How can a binder grip a helical surface where greasy side chains lie among positively charged arginines? That is the problem posed by this site on bacterial large ribosomal subunit protein uL29.

Target sequence: MKASEARNKTVDELREELLNLRREQFNLRMQQGTGQLAKPAQVKVARRAIARIKTVLNEMAKAGNKA

Starting minibinder: PSRREILVRRILRGLKRLQRNYNRVQNGEHGEEEEDEDDEDDDAGAGEDEYLEDPNPIMDAMMRALDDFQRNLYRRPRLARRALKRIKRLVNKL

All structures here are predicted, and each verdict on binding is computed from them rather than measured. Each variant alters the baseline, the best design so far. Target residues are labelled as such; all others are the binder's.

## Variant 1

Q: Y22 lies against target R23, F26, N27 and M30 and hydrogen-bonds to the target's backbone. What does Y to L at position 22 do?

A: The swap is predicted to be harmless, and the baseline stays. L22 has no lasting contact, but the binder repositions and R3 pairs with target E17, which may compensate.

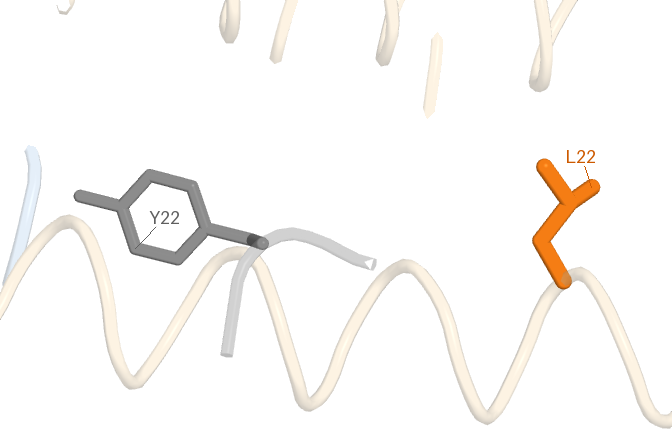
Y to L at position 22, old side chain (gray) overlaid on the new pose (orange), with no target residue (otherwise blue) near enough to draw. Dashes in these pictures mark polar contacts in a single prediction; the text goes by what most predictions agree on, which may be fewer bonds.

## Variant 2

Q: M63 touches target R22, Q25, F26 and R29. How does M to E at position 63 fare?

A: It comes out ahead in the prediction and becomes the baseline. In a shifted pose, E63 forms a salt bridge with target R22, and Q26 meets target R23. Pairing charges seems worth more here than methionine's packing.

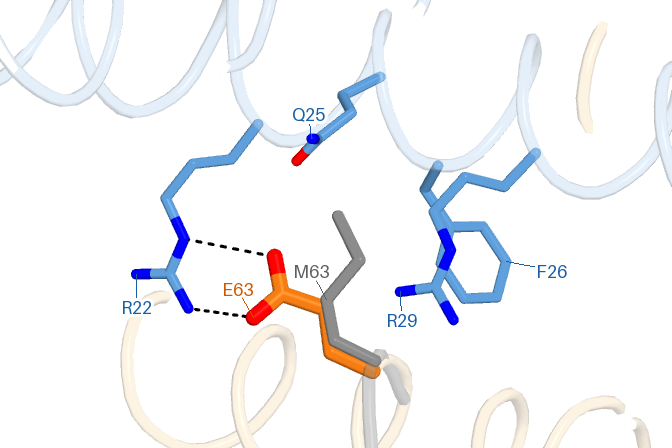
M to E at position 63, with target R22, Q25, F26 and R29.

## Variant 3

Q: L15 covers target M30, G33 and T34; Y22 spans target R23 to M30. What about L to E at position 15 with Y to N at position 22?

A: The pair is predicted to impair binding. Neither new residue holds a contact, and the binder moves. These polar replacements probably cover target M30 poorly.

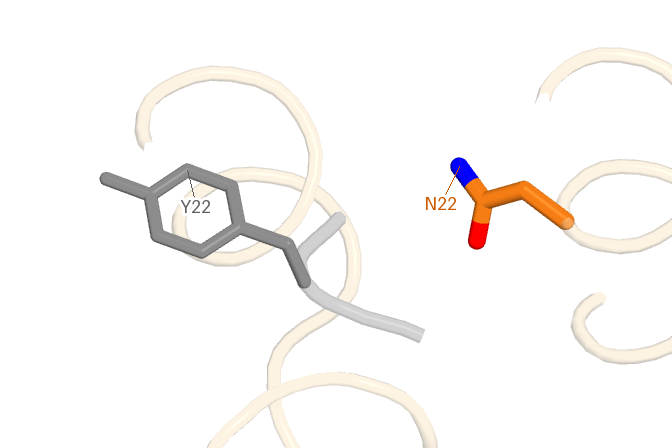
Y to N at position 22, old binder overlaid on the new pose, with no target residue in range.

## Variant 4

Q: L12 grazes target G33 and T34, E63 pairs with target R22, and L66 covers target F26, R29 and M30. What follows from L to T at position 12, E to N at 63 and L to F at 66?

A: The calculation disfavors them. The pose changes, T12 sits free, F66 keeps leucine's partners, and N63 hydrogen-bonds to target R29. The lost salt bridge is a plausible cause, though not isolated.

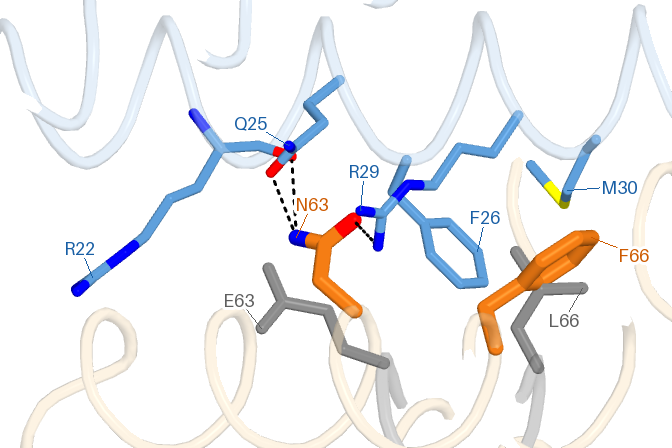
E to N at 63 and L to F at 66, with target R22, F26 and R29.

## Variant 5

Q: D60 and E63 pair with target R22, and D67 with target R29. What happens with D to Y at position 60, E to D at 63 and D to Y at 67?

A: This variant falls far behind in the prediction, with no reliable placement on the target. Removing two acids and shortening the third likely leaves the arginines poorly matched.

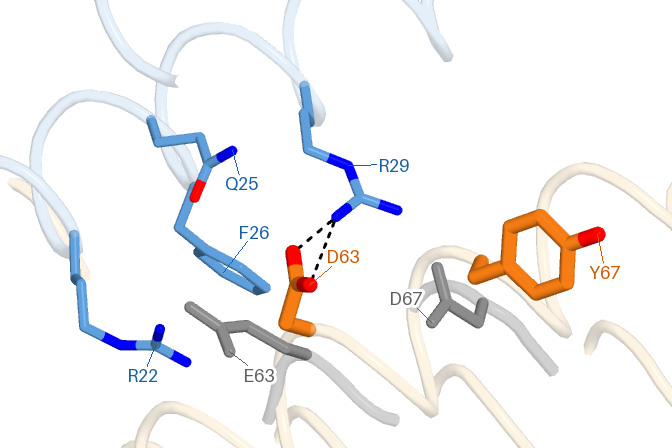
E to D at 63 and D to Y at 67, near target R22 and R29.

## Variant 6

Q: E63 bridges to target R22, while L66 rests on target F26, R29 and M30. How do E to Q at position 63 and L to M at 66 compare?

A: They are predicted to be harmful. The binder shifts, M66 retains the same neighbors, and Q63 hydrogen-bonds to target R29. Glutamine is glutamate's size but neutral, which suggests the charge matters.

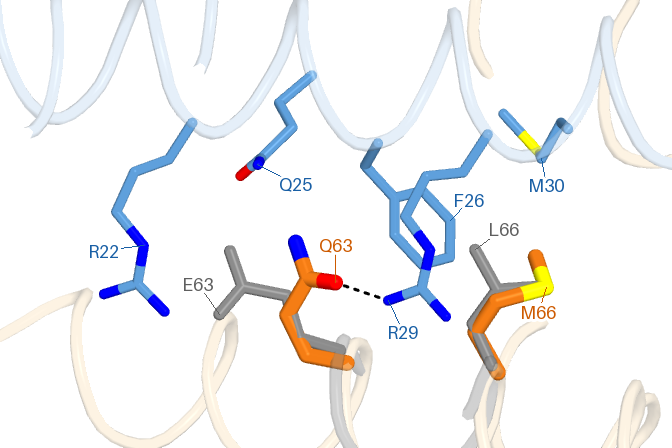
L to M at 66 and E to Q at 63, with target R22, F26 and R29.

## Variant 7

Q: N56 hydrogen-bonds to target R22; P57 has no regular partner. What comes of N to Q at position 56 and P to D at 57?

A: They are predicted to improve binding, and both are kept. Q56 still holds target R22, bonds to the backbone of target R15 and touches target L18 and L19. Its extra reach may explain the gain, though D57 could help without a direct contact.

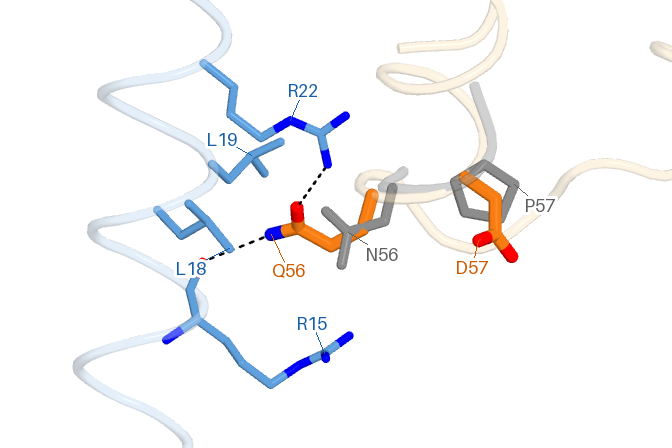
N to Q at 56 and P to D at 57, with target R15, L18, L19 and R22.

## Variant 8

Q: Y22 and M62 both touch target F26, and P55 meets target L19. What about Y to L at position 22, P to A at 55 and M to H at 62?

A: The calculation strongly disfavors this set and finds no trustworthy pose. L22 alone is tolerated in the starting design, so the other swaps or the combined loss of packing may be responsible.

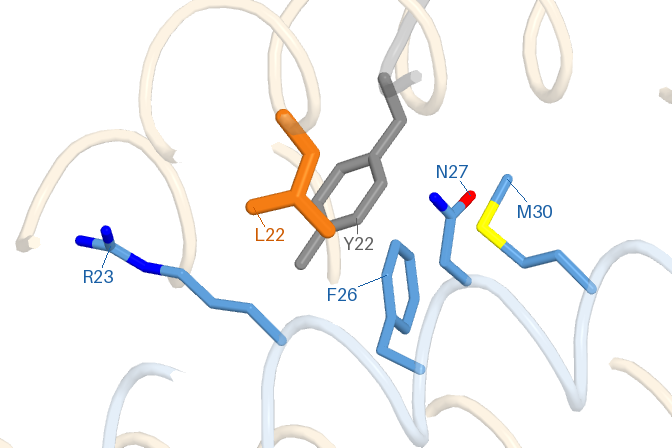
Y to L at position 22, with target R23, F26, N27 and M30.

## Variant 9

Q: Y22 and M59 both contact target R23 and F26, and Q70 bonds to target R29. What do Y to T at position 22, M to Q at 59 and Q to N at 70 do?

A: They come out behind in the prediction. In an altered pose, T22 disengages, N70 only brushes target R29, and Q59 bonds to the target's backbone but leaves target L19 and F26. Reduced nonpolar cover probably contributes.

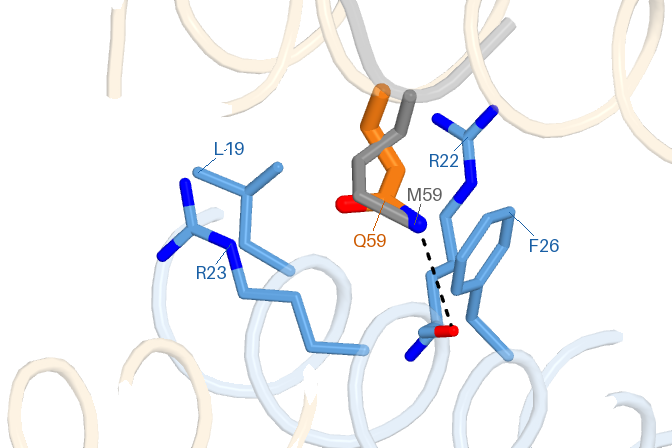
M to Q at position 59, with target L19, R22, R23 and F26.

## Variant 10

Q: Q56 and E63 both hold target R22. How do Q to A at position 56 and E to W at 63 fare?

A: They are predicted to impair binding severely. A56 just grazes target L19, while W63 lies on target Q25, F26 and R29. That packing apparently cannot replace two polar grips on target R22.

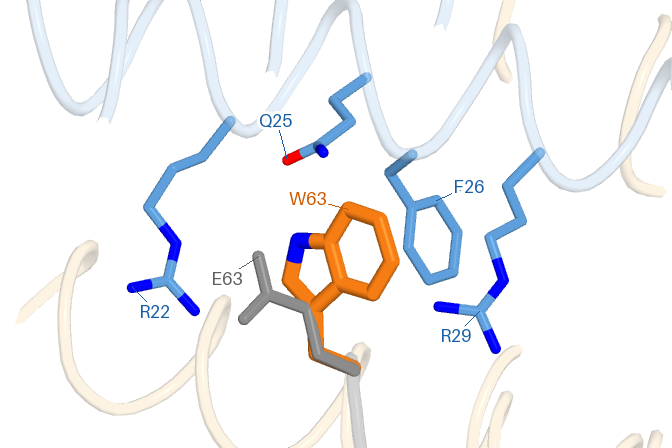
E to W at position 63, with target R22, Q25, F26 and R29.

## Variant 11

Q: Q26 leans on target R23, and M62 on target F26. What follows from Q to R at position 26 and M to S at 62?

A: The calculation disfavors the pair, although R26 gains a salt bridge to target E24. S62 still touches target F26, but so small a side chain presumably shields the ring less.

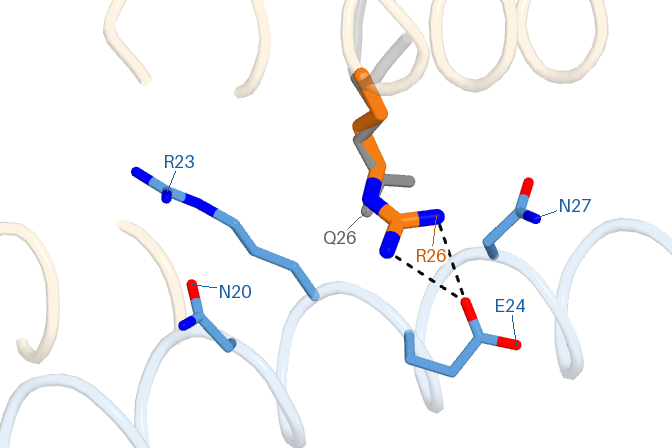
Q to R at position 26, near target R23 and E24.

## Variant 12

Q: Q56 bonds to target R15 and R22; M59 covers target L19, R22, R23 and F26. What about Q to D at position 56 and M to F at 59?

A: The swaps are predicted to be harmful. D56 forms a salt bridge with target R22 but gives up target R15, L18 and L19, and F59 misses target F26. These losses seem to outweigh the added charge.

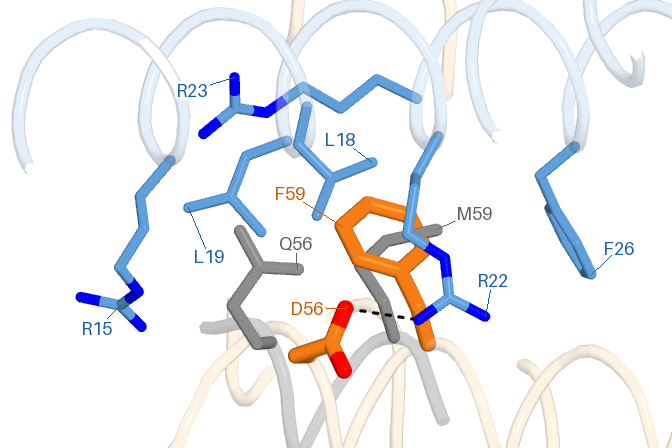
Q to D at 56 and M to F at 59, with target R15, L19, R22 and F26.

## Variant 13

Q: I87 also touches target F26. What if I to T at position 87 joins Q to D at 56 and M to F at 59?

A: The trio comes out behind the baseline in the prediction. T87 keeps its contact and D56 pairs with target R22 and K54, but the same losses at positions 56 and 59 recur and may again be the cost.

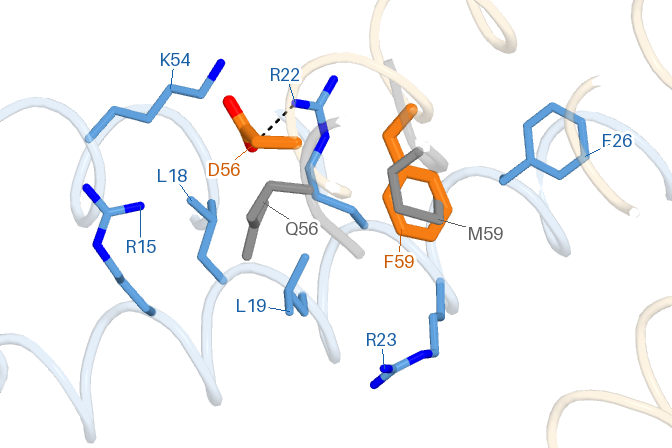
Q to D at 56 and M to F at 59, with target R22, F26 and K54.

## Variant 14

Q: D67 forms a salt bridge with target R29. What does D to E at position 67 do?

A: Predicted binding is essentially unchanged, so D67 stays. E67 preserves the bridge, although Q70 loses its bond to that arginine. Either acid appears to serve.

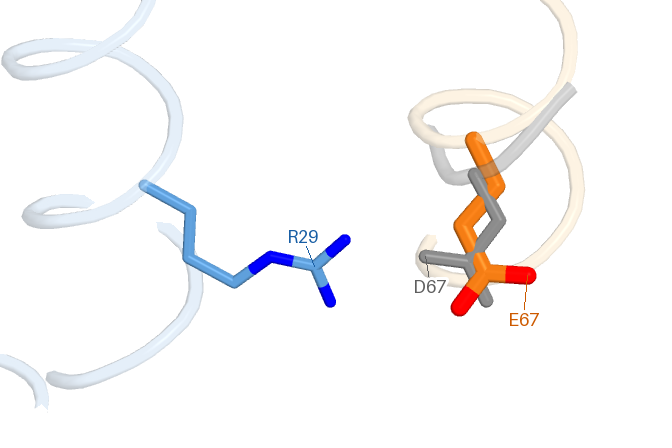
D to E at position 67, with target R29.

## Variant 15

Q: N23 bonds to target N27, loop residue E53 has no stable partner, and D60 pairs with target R22. What comes of N to S at position 23, E to H at 53 and D to T at 60?

A: The calculation favors them, and all three enter the baseline. S23 scarcely reaches target N27, H53 remains free, and T60 hydrogen-bonds to target R22. These contacts do not explain the gain.

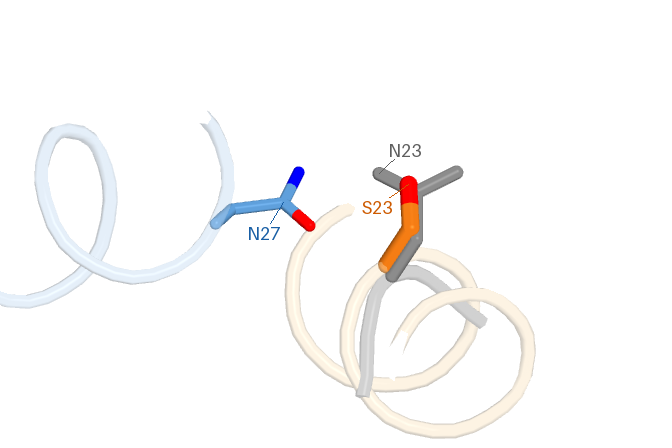
N to S at position 23, with target N27.

## Variant 16

Q: M59 sits against target R22, R23 and F26, and Q70 bonds to target R29. How do M to W at position 59 and Q to D at 70 compare?

A: They are predicted to impair binding. W59 keeps those partners and D70 gains a salt bridge to target R29, but L15 leaves target M30 and Q19 leaves target N27. Tryptophan's bulk may disturb the fit of the binder's first helix.

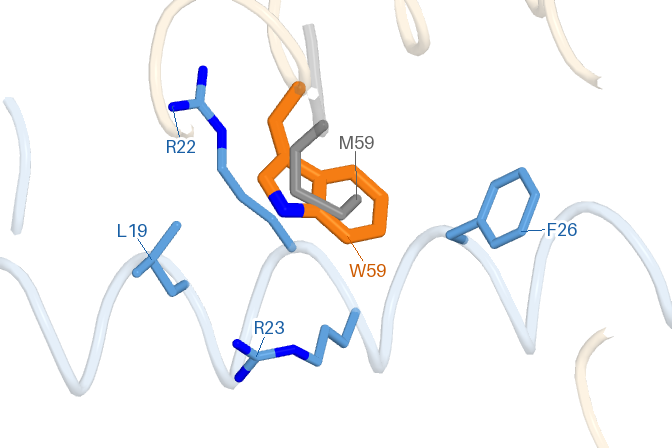
M to W at position 59, with target L19, R22, R23 and F26.

## Variant 17

Q: P55, in the binder's third helix, touches target L19. What does P to V at position 55 do?

A: It comes out behind in the prediction. V55 keeps that contact, but the binder moves, losing contacts with target N27, T34 and Q36 and bringing R4 near like-charged target R23. Proline's rigidity may help set the pose.

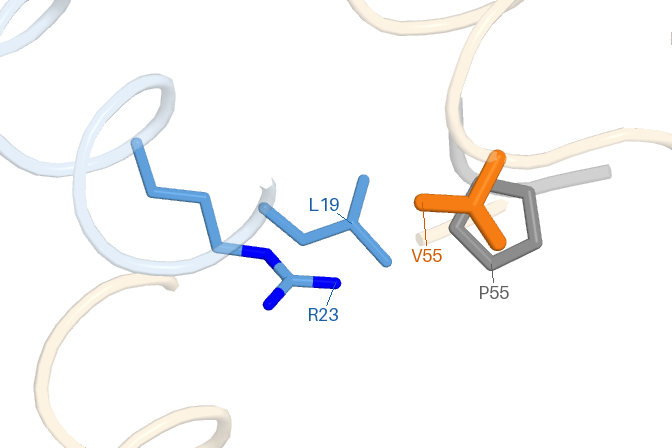
P to V at position 55, with target L19 and R23.

## Variant 18

Q: L12 skims target G33 and T34, L66 covers target F26 and R29, and L94 meets target R23. What about L to M at positions 12 and 94 with L to Y at 66?

A: The set is predicted to be harmless but is not kept. M12 rests on target T34, M94 keeps its partner, and Y66 adds target M30 and a bond to the backbone of target R29. These positions seem to accept other large side chains.

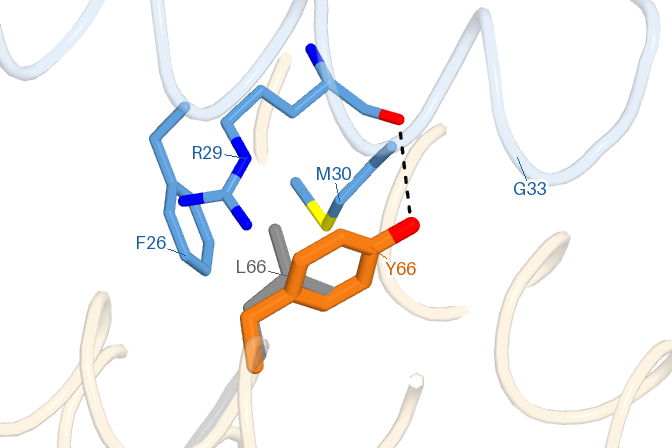
L to Y at position 66, with target F26, R29, M30 and G33.

## Variant 19

Q: Q19 bonds to target N27, T60 bonds to target R22, and M62 touches target F26. What follows from Q to R at position 19, T to D at 60 and M to L at 62?

A: The calculation disfavors them. D60 regains its salt bridge and L62 keeps its contact, while R19 stays on target M30 and Q31 without bonding to target N27. That loss is one possible cause.

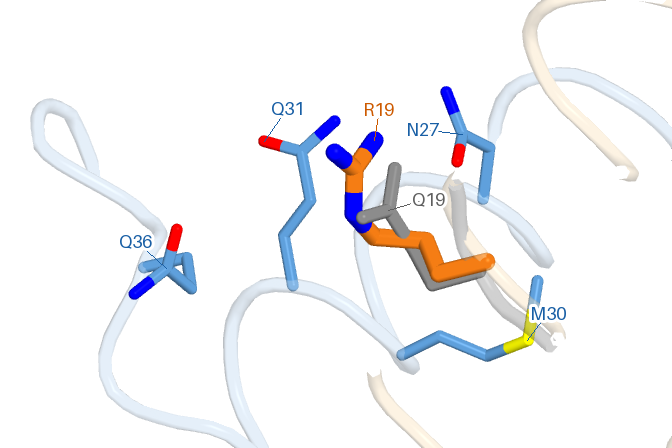
Q to R at position 19, with target N27, M30, Q31 and Q36.

## What the predictions favor

The best design is variant 15, far ahead of the start in the prediction. It carries S23, H53, Q56, D57, T60 and E63.

Final sequence: PSRREILVRRILRGLKRLQRNYSRVQNGEHGEEEEDEDDEDDDAGAGEDEYLHDPQDIMTAMERALDDFQRNLYRRPRLARRALKRIKRLVNKL

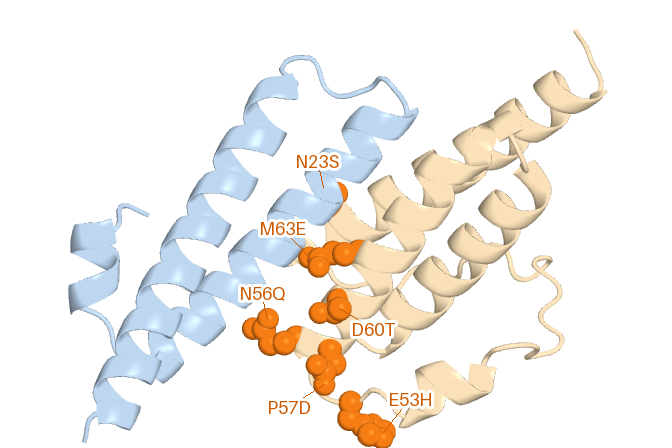
The final complex, target pale blue and binder pale orange, with side chains changed from the start as orange spheres.

The predictions favor a nonpolar center bordered by partners for the target's arginines. Y22, M59, M62, L66 and I87 surround target F26, while L15 and L18 cover target M30. Target R22 is best served by glutamate at 63 and glutamine at 56, joined by T60, and target R29 by either acid at 67 alongside Q70. Q19 supplies a hydrogen bond to target N27, and proline is preferred to valine at 55.

Most warnings come from combined swaps, so individual blame is uncertain. Still, the calculations argue against removing the charge at 63, shortening Q56, placing an aromatic ring at 59, or trading the cover over target F26 and M30 for polar side chains.